The target was a bacterial four-helix bundle protein. Its site lay along the sides of the helices, where small and hydrophobic residues sat next to an acidic patch. The binder was a nanobody, whose three variable loops are called CDR1, CDR2 and CDR3, and its residues are numbered sequentially along the chain rather than by an antibody convention. All structures and binding outcomes described here were computed, not measured.

Target sequence: MELVVAVYQATSKFPQNEQYGLTSQLRRAAVSVPANIAEGAARNGSKEFLHFLGIASGSLSELDTLIDLSRQLGYLENTEELNGKIDDVGGLVMGLASSIRRKL

Starting nanobody sequence: QVQLQESGGGLVQAGGSLRLSCAASGRTDSLLNMGWFRQAPGKEREFVATVIFVLGMEVYADFVKGRFTLSRDNAKNMVYLQMNSLKPEDTAVYYCGAGERVSRRSSSSYEIYWGQGTQVTVSS

A model of the two together, with the target as the first chain:
């Protein structure tokens, strides 16, 4: 299951009073990750790709923090799967950035 | 360990097409992406396209927009690059690359596995 879909599914159980709070913030952060990877790849040049990978990394960090907050508030009980997907994406973003910075 | 084997390269006339294949074997259930880089003589290796499994997306470099298409066969651990409207500038060794996260518990290392490369030569 993809990260963004997993976040949407997990937040579908949140209380209605979070509709414009945590639910919205989590979904925005989750969508921002692939959006910035796609934007960076579509741009001309490695420098631009690296820039957007950095933005994606920031959004991923925000998502990670908000997932942990949601767990502490009791909205999520088991976040292992989400944490694993976040770690996987983080590793990918760092690995792509490292490969691009290297001149091979 | 993951091993990658490219195939499908060759000599083709400008305007022609080739389909590259990359087969992954070994410990493939933890791969995060599989994709393509290329390196022309005297130039740096450059990103071409990748399937990102963990995000369910495909990413393409600008210079291949509309000409190259990724596809995959998850059951066979295969990724394909259909290259259409080839130009002499596409002449390069094409490498399959795939990334694996080595540790589950933290943002630790991301290892990249490379194939041996397959030559694509586009004559004018």
């Amino acid at each position: 299951m993809e990260l963004v879909v997993a976040v949407y599914q997990a937040t579908s159980k949140f209380p209605q009073n979070e509709q414009y709070g945590l639910t919205s913030q989590l979904r925005r952060a989750a969508v921002s990750v692939p959006a910035n990877i796609a934007e960076g790849a579509a741009r001309n040049g490695s420098k631009e790709f690296l820039h957007f990978l950095g933005i994606a990394s920031g959004s991923l960090s925000e998502l990670d923090t908000l997932i942990d907050l949601s767990r502490q508030l009791g909205y999520l009980e088991n976040t292992e799967e989400l944490n694993g997907k976040i770690d996987d994406v983080g590793g990918l973003v760092m690995g792509l950035a490292s490969s691009i910075r290297r001149k091979l | 360990q993951v091993q990658l084997q490219e195939s499908g390269g060759g000599l083709v006339q400008a305007g022609g097409s080739l389909r590259l294949s990359c087969a992954a074997s070994g410990r493939t259930d933890s791969l995060l992406n599989m994709g393509w880089f290329r390196q022309a003589p005297g130039k740096e290796r450059e990103f071409v396209a990748t399937v990102i499994f963990v995000l369910g997306m495909e990413v393409y470099a600008d210079f291949v927009k509309g000409r190259f298409t990724l596809s995959r066969d998850n059951a066979k651990n295969m990724v394909y690059l259909q290259m259409n409207s080839l130009k002499p500038e596409d002449t390069a060794v094409y490498y399959c690359g795939a990334g694996e996260r080595v540790s589950r518990r933290s943002s630790s290392s991301y290892e990249i596995y490379w194939g041996q490369g397959t030559q694509v030569t586009v004559s004018s």

At the start, the nanobody's Asn33, Ile52 and Tyr110 gathered around target Leu92, and its Arg101 formed a salt bridge with target Asp88. CDR2 also reached target Leu3, Pro34, Ala38, Ala41 and Val89, while the framework met target Phe49, Lys103 and Leu104. Each mutant was made from the running best, initially this design, and compared with it.

The first mutant combined Asp29Ser, Asn33Ser, Ile52Leu and Gly56Asp, and its predicted effect was unfavorable for binding. Asn33 in CDR1 and Ile52 in CDR2 had both rested on target Leu92, whereas Gly56 only grazed target Glu2 and Asp29 had no lasting contact. The mutant could not be placed reliably on the target. Reshaping the side chains around Leu92 may have loosened the fit, but no single mutation could be blamed.

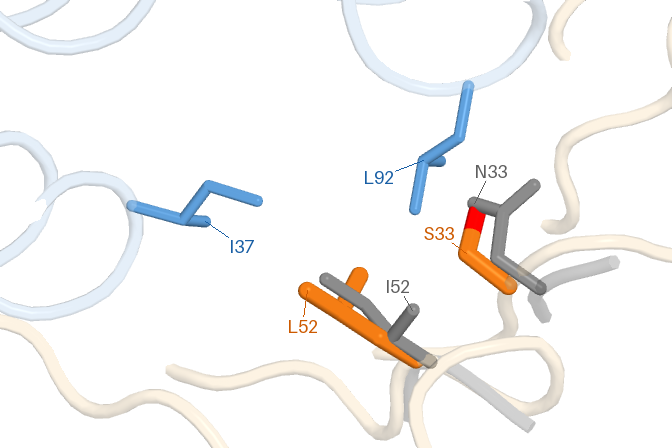
Ile52Leu and Asn33Ser near target Ile37 and Leu92, with old side chains in gray, new ones in orange and target residues in blue. In every panel, a dashed line is a polar contact in that particular model; the text goes by what most predictions agree on, which may be fewer bonds.

Asp29Ser alone probably made no real difference to predicted affinity. Neither aspartate nor serine at this CDR1 position held a contact with the target, so the lost charge had no evident partner to miss. The starting design remained the running best.

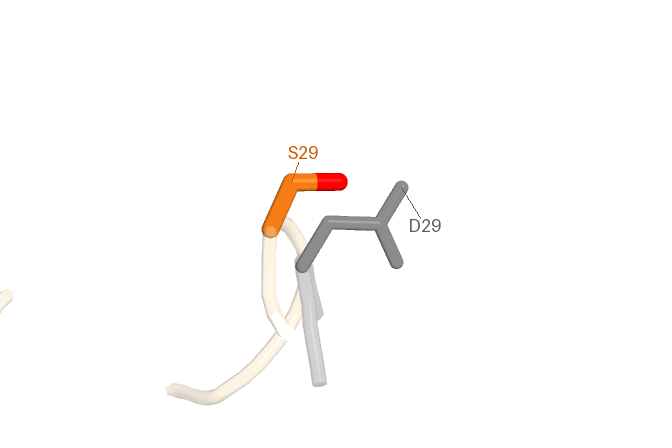
Asp29Ser, with no target residue close enough to be drawn.

Taken on its own, Arg101Gln appeared to disfavor binding in the model. In CDR3, the arginine had lain against target Asp87 and Asp88 and paired its positive charge with the latter. Glutamine can form hydrogen bonds but is shorter and neutral, which plausibly made it a poorer partner for the acidic patch. No dependable binding position emerged.

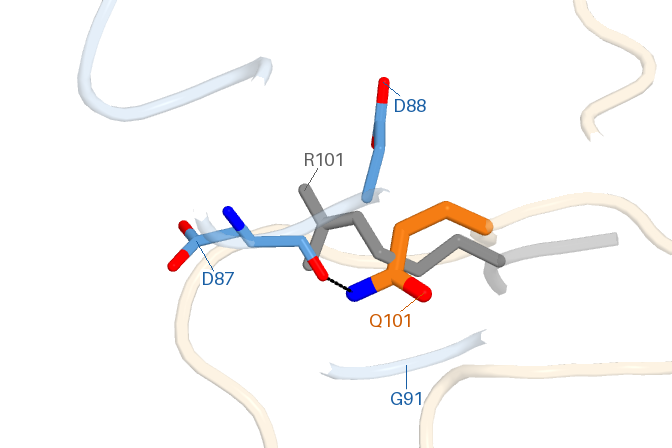
Arg101Gln beside target Asp87, Asp88 and Gly91.

In the Asn33Lys mutant, the predicted interaction with the target was weakened. The compact, neutral asparagine had sat against target Leu92, and with lysine the arrangement of the complex became uncertain. A long, charged side chain was probably hard to accommodate against a leucine, which offers nothing to offset a buried charge.

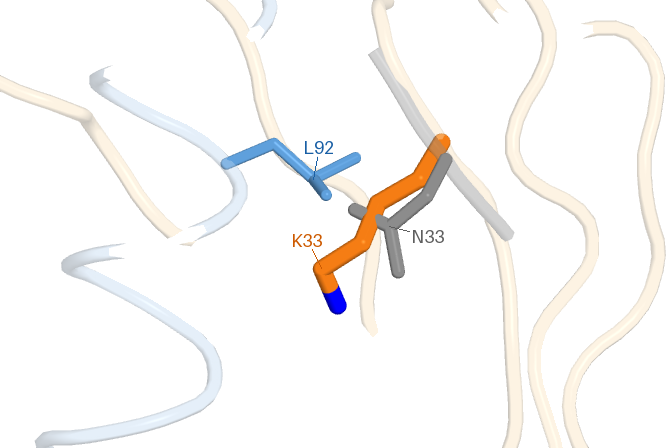
Asn33Lys beside target Leu92.

For Gly56Asp alone, the computed effect was unfavorable. The CDR2 glycine had just brushed target Glu2, and the mutant had no well-defined position on the target. Repulsion between two carboxylates, or the loss of glycine's backbone freedom, might have contributed in this background, although so marginal a contact could not settle the cause.

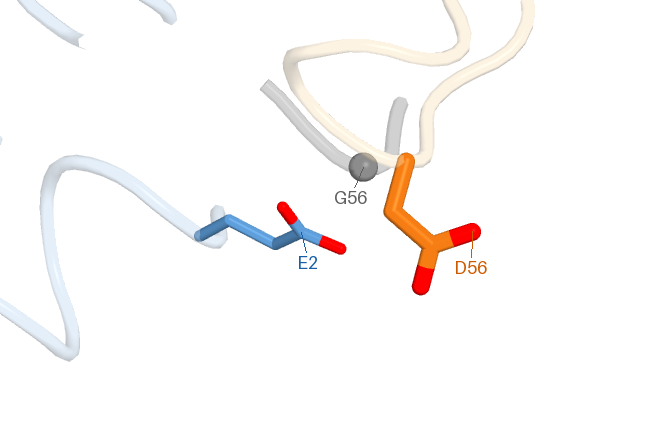
Gly56Asp near target Glu2.

Tyr110Leu probably brought a loss in predicted affinity. The CDR3 tyrosine had covered target Gly91, Leu92 and Gly95, and the leucine mutant could not be docked with confidence. Glycines leave shallow, open patches on a helix, which a flat ring can cover well. Leucine kept the hydrophobic character but gave up both ring and hydroxyl, and either may have mattered.

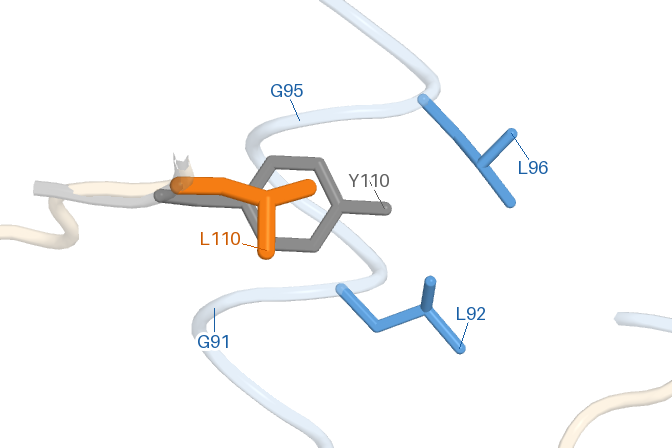
Tyr110Leu against target Gly91, Leu92, Gly95 and Leu96.

By itself, Ile112Asn appeared to favor binding in the prediction. The CDR3 isoleucine had only skimmed target Gly95 and Ser99, whereas asparagine formed a hydrogen bond with Ser99. Elsewhere, the nanobody's Leu32 gained contact with target Leu92. An amide is a natural partner for a serine hydroxyl, but the benefit could also have come from this wider adjustment. The mutant became the running best.

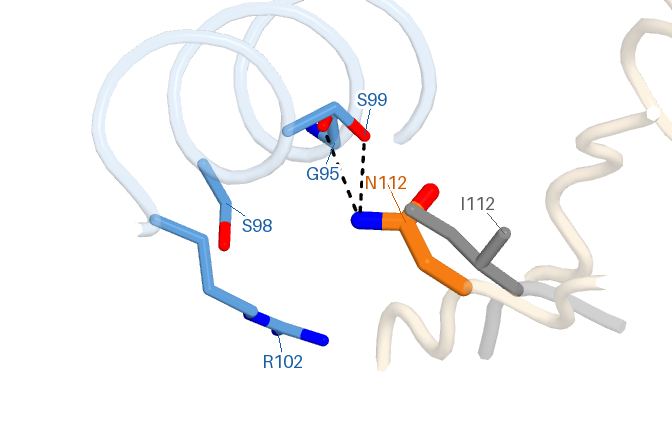
Ile112Asn near target Gly95, Ser98, Ser99 and Arg102.

In the mutant carrying Leu32Ala, Asn33Phe, Leu55Val and Arg104Asn, the modelled interaction was greatly weakened. Leu32 had pressed on target Asp88 and Leu92, Asn33 on Leu92, and Leu55 on Pro34 and Val89, while Arg104 had scarcely reached Gly84 and Asp87. No reliable complex was obtained. Shortening two leucines while adding a bulky ring probably disturbed the packing, though the individual effects could not be separated.

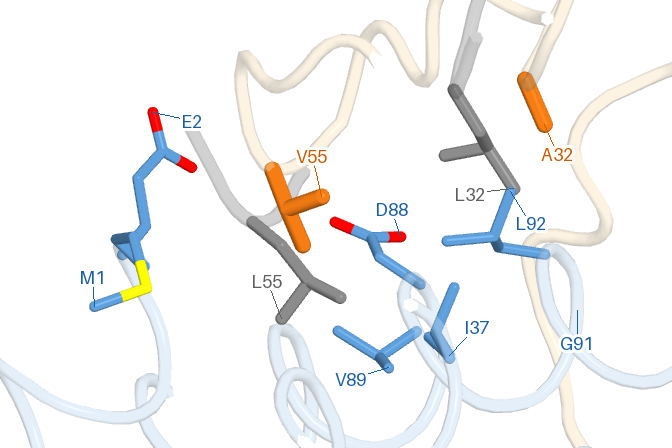
Leu55Val and Leu32Ala, with target residues including Ile37, Asp88, Val89 and Leu92.

The predicted effect of Arg101Thr was unfavorable for binding. Threonine made a hydrogen bond to target Asp88 in place of arginine's salt bridge and its packing against Asp87 and Asp88. The nanobody also lost the salt bridge from Glu44 to target Lys103 and the hydrogen bond from Asn112 to target Ser99. Two neutral, polar replacements had now fallen short, suggesting that the acidic patch called for arginine's charge, its reach or both.

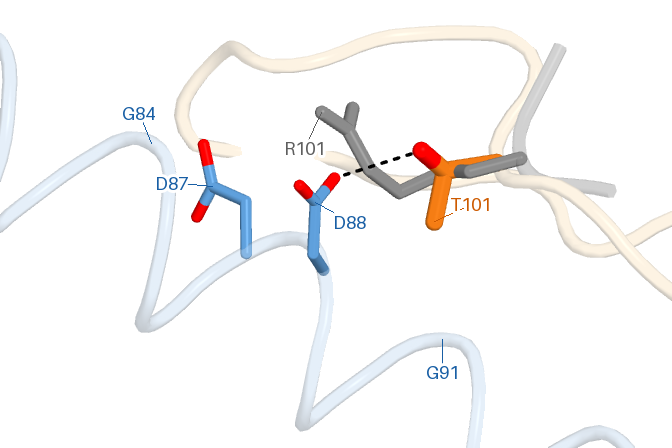
Arg101Thr beside target Gly84, Asp87, Asp88 and Gly91.

Together, Leu32Phe, Ile52Ser, Val54Ile and Tyr110Trp probably caused a large loss in predicted affinity. All four original residues had touched target Leu92, with Val54 also meeting Asp88 and Val89. The mutant's placement was uncertain. Enlarging three side chains and making the fourth small and polar may have spoiled a closely fitted cluster, but this did not show that each mutation would be harmful alone.

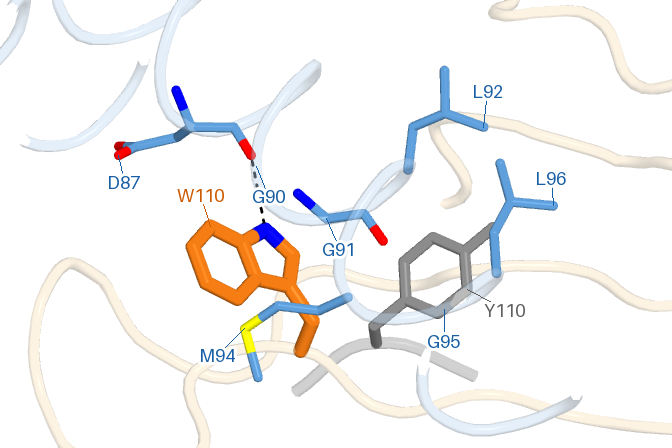
Tyr110Trp, with target residues including Gly91, Leu92, Met94 and Gly95.

Considered alone, Gly99Ile appeared to favor binding strongly in the model. The CDR3 glycine had made no stable contact, whereas isoleucine nestled against target Leu92, Gly95 and Leu96. It probably filled vacant space and buried hydrophobic surface, with target Gly95 leaving room for a branched side chain. Although Arg101 lost contact with target Asp87 and Tyr110 with target Leu92, this mutant became the running best, now carrying both Ile99 and Asn112.

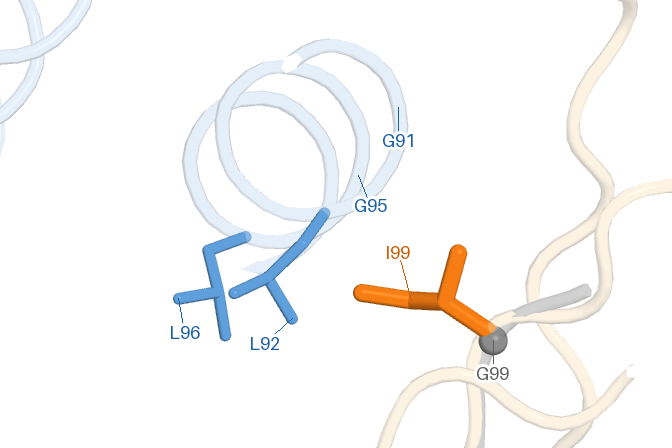
Gly99Ile against target Gly91, Leu92, Gly95 and Leu96.

In the Asn112Thr mutant, the predicted interaction was preserved. Threonine made only glancing contact with target Gly95 and Ser99, and the hydrogen bond to Ser99 disappeared. That bond therefore seemed dispensable, at least with Ile99 present. With no clear gain, the running best kept Asn112.

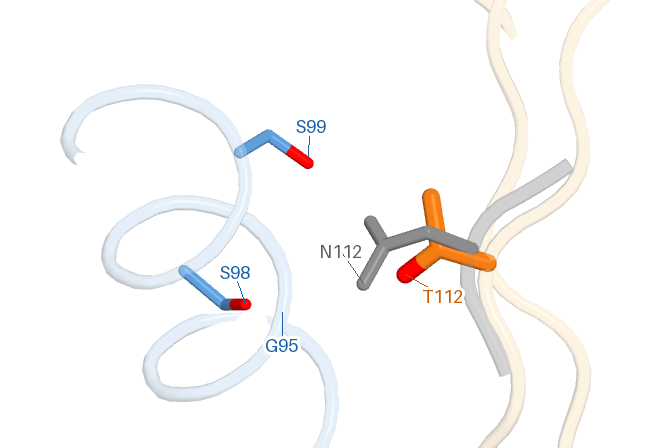
Asn112Thr near target Gly95, Ser98 and Ser99.

For Leu32Val, Leu55Arg, Ser108Arg and Asn112Gly together, the computed effect was strongly unfavorable. Leu32 had lain on target Asp88, Gly91 and Leu92, and Leu55 on Pro34 and Val89. Ser108 had barely reached Asp87, and Asn112 had bonded to Ser99. The mutant found no convincing position. Trimming Leu32 and bringing a charge to the hydrophobic patch under Leu55 were plausible causes, though neither was tested alone.

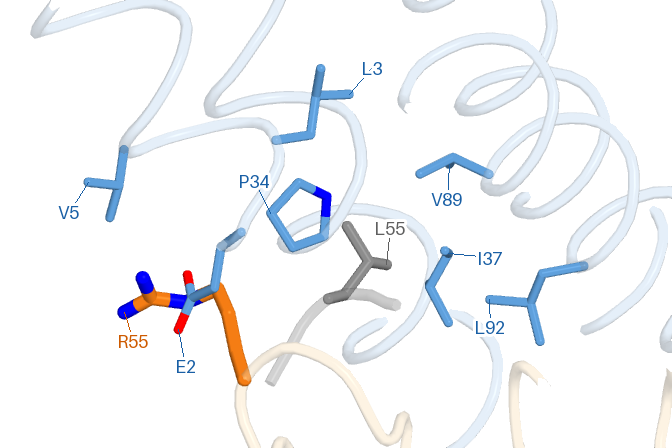
Leu55Arg, with the mutant laid onto the earlier design's pose, near target residues including Leu3, Pro34, Ile37 and Val89.

Asn112Leu probably left predicted affinity about where it was. Leucine exchanged the hydrogen bond to target Ser99 for packing on Gly95 and Ser98, and the nanobody's Tyr110 gained a hydrogen bond to Ser98. In this background, polar and hydrophobic residues seemed to serve about equally well at position 112. The running best was unchanged.

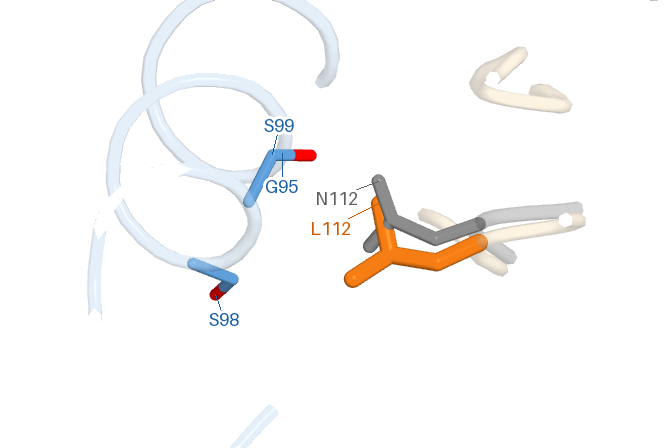
Asn112Leu near target Gly95, Ser98 and Ser99.

Taken as a group, Ser30Asn, Gly56Asp, Glu100Gln and Ser109Asn appeared to favor binding in the prediction. None of these positions held a firm contact before or after, and position 56 lost its faint touch on target Glu2. The differences lay elsewhere: Tyr110 now packed on target Asp88 and hydrogen bonded to its side chain and backbone, while Val54 lost contact with target Asp88 and Val89.

The mutations may have shifted the loops, and Glu100Gln removed a negative charge next to Arg101, but none could be credited individually. Gly56Asp had been unfavorable alone in the starting design, so either its cost depended on context or the other mutations outweighed it. All four were carried into the running best.

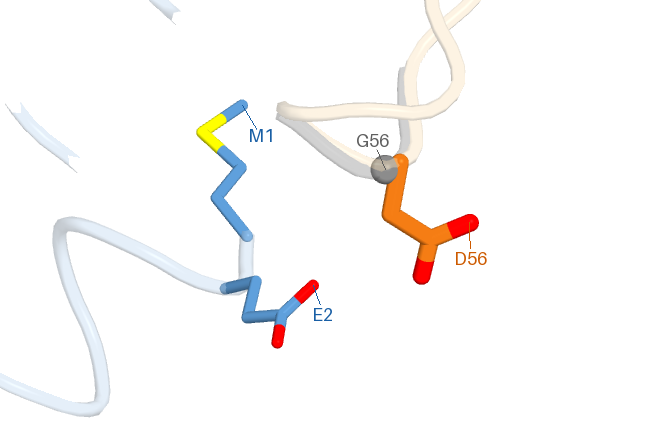
Gly56Asp near target Met1 and Glu2.

In the Val54Ala mutant, the modelled interaction was weakened. The CDR2 valine had rested on target Leu92, whereas alanine merely brushed Glu2, Leu3 and Val89. The nanobody's Leu32 also lost contact with target Gly91, although its Asp62 gained a backbone hydrogen bond to target Ala41. Removing two methyl groups probably left a gap beside Leu92 for which the new bond did not compensate. Val54 was retained.

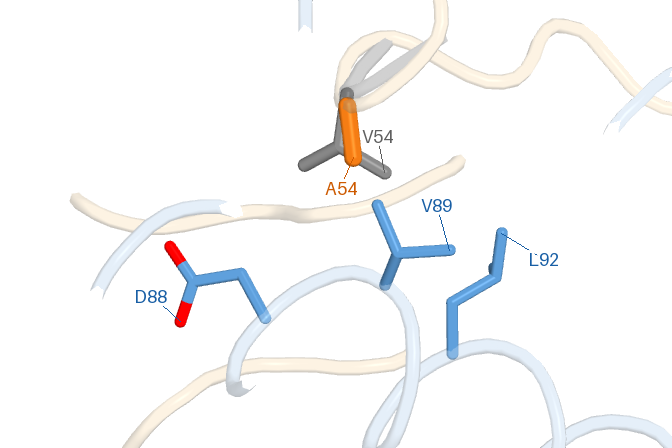
Val54Ala near target Asp88, Val89 and Leu92.

The best design overall thus carried Ser30Asn, Gly56Asp, Gly99Ile, Glu100Gln, Ser109Asn and Ile112Asn. It was predicted to bind far better than the starting nanobody, and its interface was modelled with confidence.

Final nanobody sequence: QVQLQESGGGLVQAGGSLRLSCAASGRTDNLLNMGWFRQAPGKEREFVATVIFVLDMEVYADFVKGRFTLSRDNAKNMVYLQMNSLKPEDTAVYYCGAIQRVSRRSSSNYENYWGQGTQVTVSS

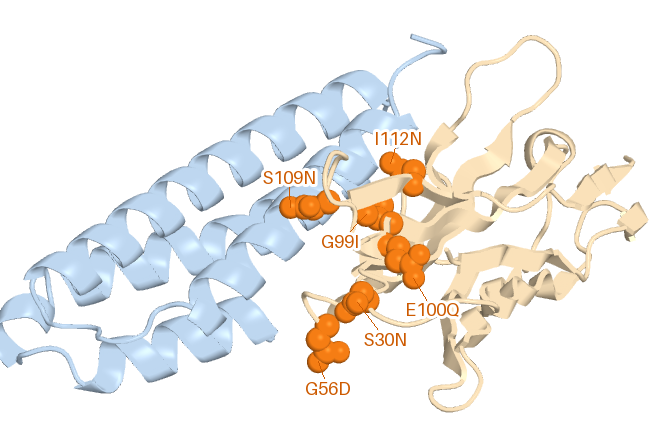
The whole final complex, with the target in pale blue, the nanobody in pale orange and the side chains that differ from the start as orange spheres.

Above all, the predictions favored close packing around target Leu92. The nanobody supplied this through Leu32, Asn33, Ile52 and Val54, and through a branched hydrophobic residue at position 99, where isoleucine also covered target Gly95 and Leu96 and gave the largest predicted gain. At the acidic patch, they favored a long, positive side chain at position 101 to pair with target Asp88, and a tyrosine at 110 to lie over target Gly91 and hydrogen bond to Asp88.

Around this center, the nanobody's Leu55, Met57 and Val59 covered target Val89, Pro34, Ala38 and Ala41. Its framework laid Phe37, Phe47 and Trp114 on the target and paired Glu44 with target Arg102, although these framework positions were never varied. Position 112 accepted asparagine, threonine or leucine once Ile99 was present, and position 29 tolerated serine. The predictions argued against neutral replacements for Arg101, lysine at 33, leucine at 110, a smaller side chain at 54, and reshaping several packed positions at once.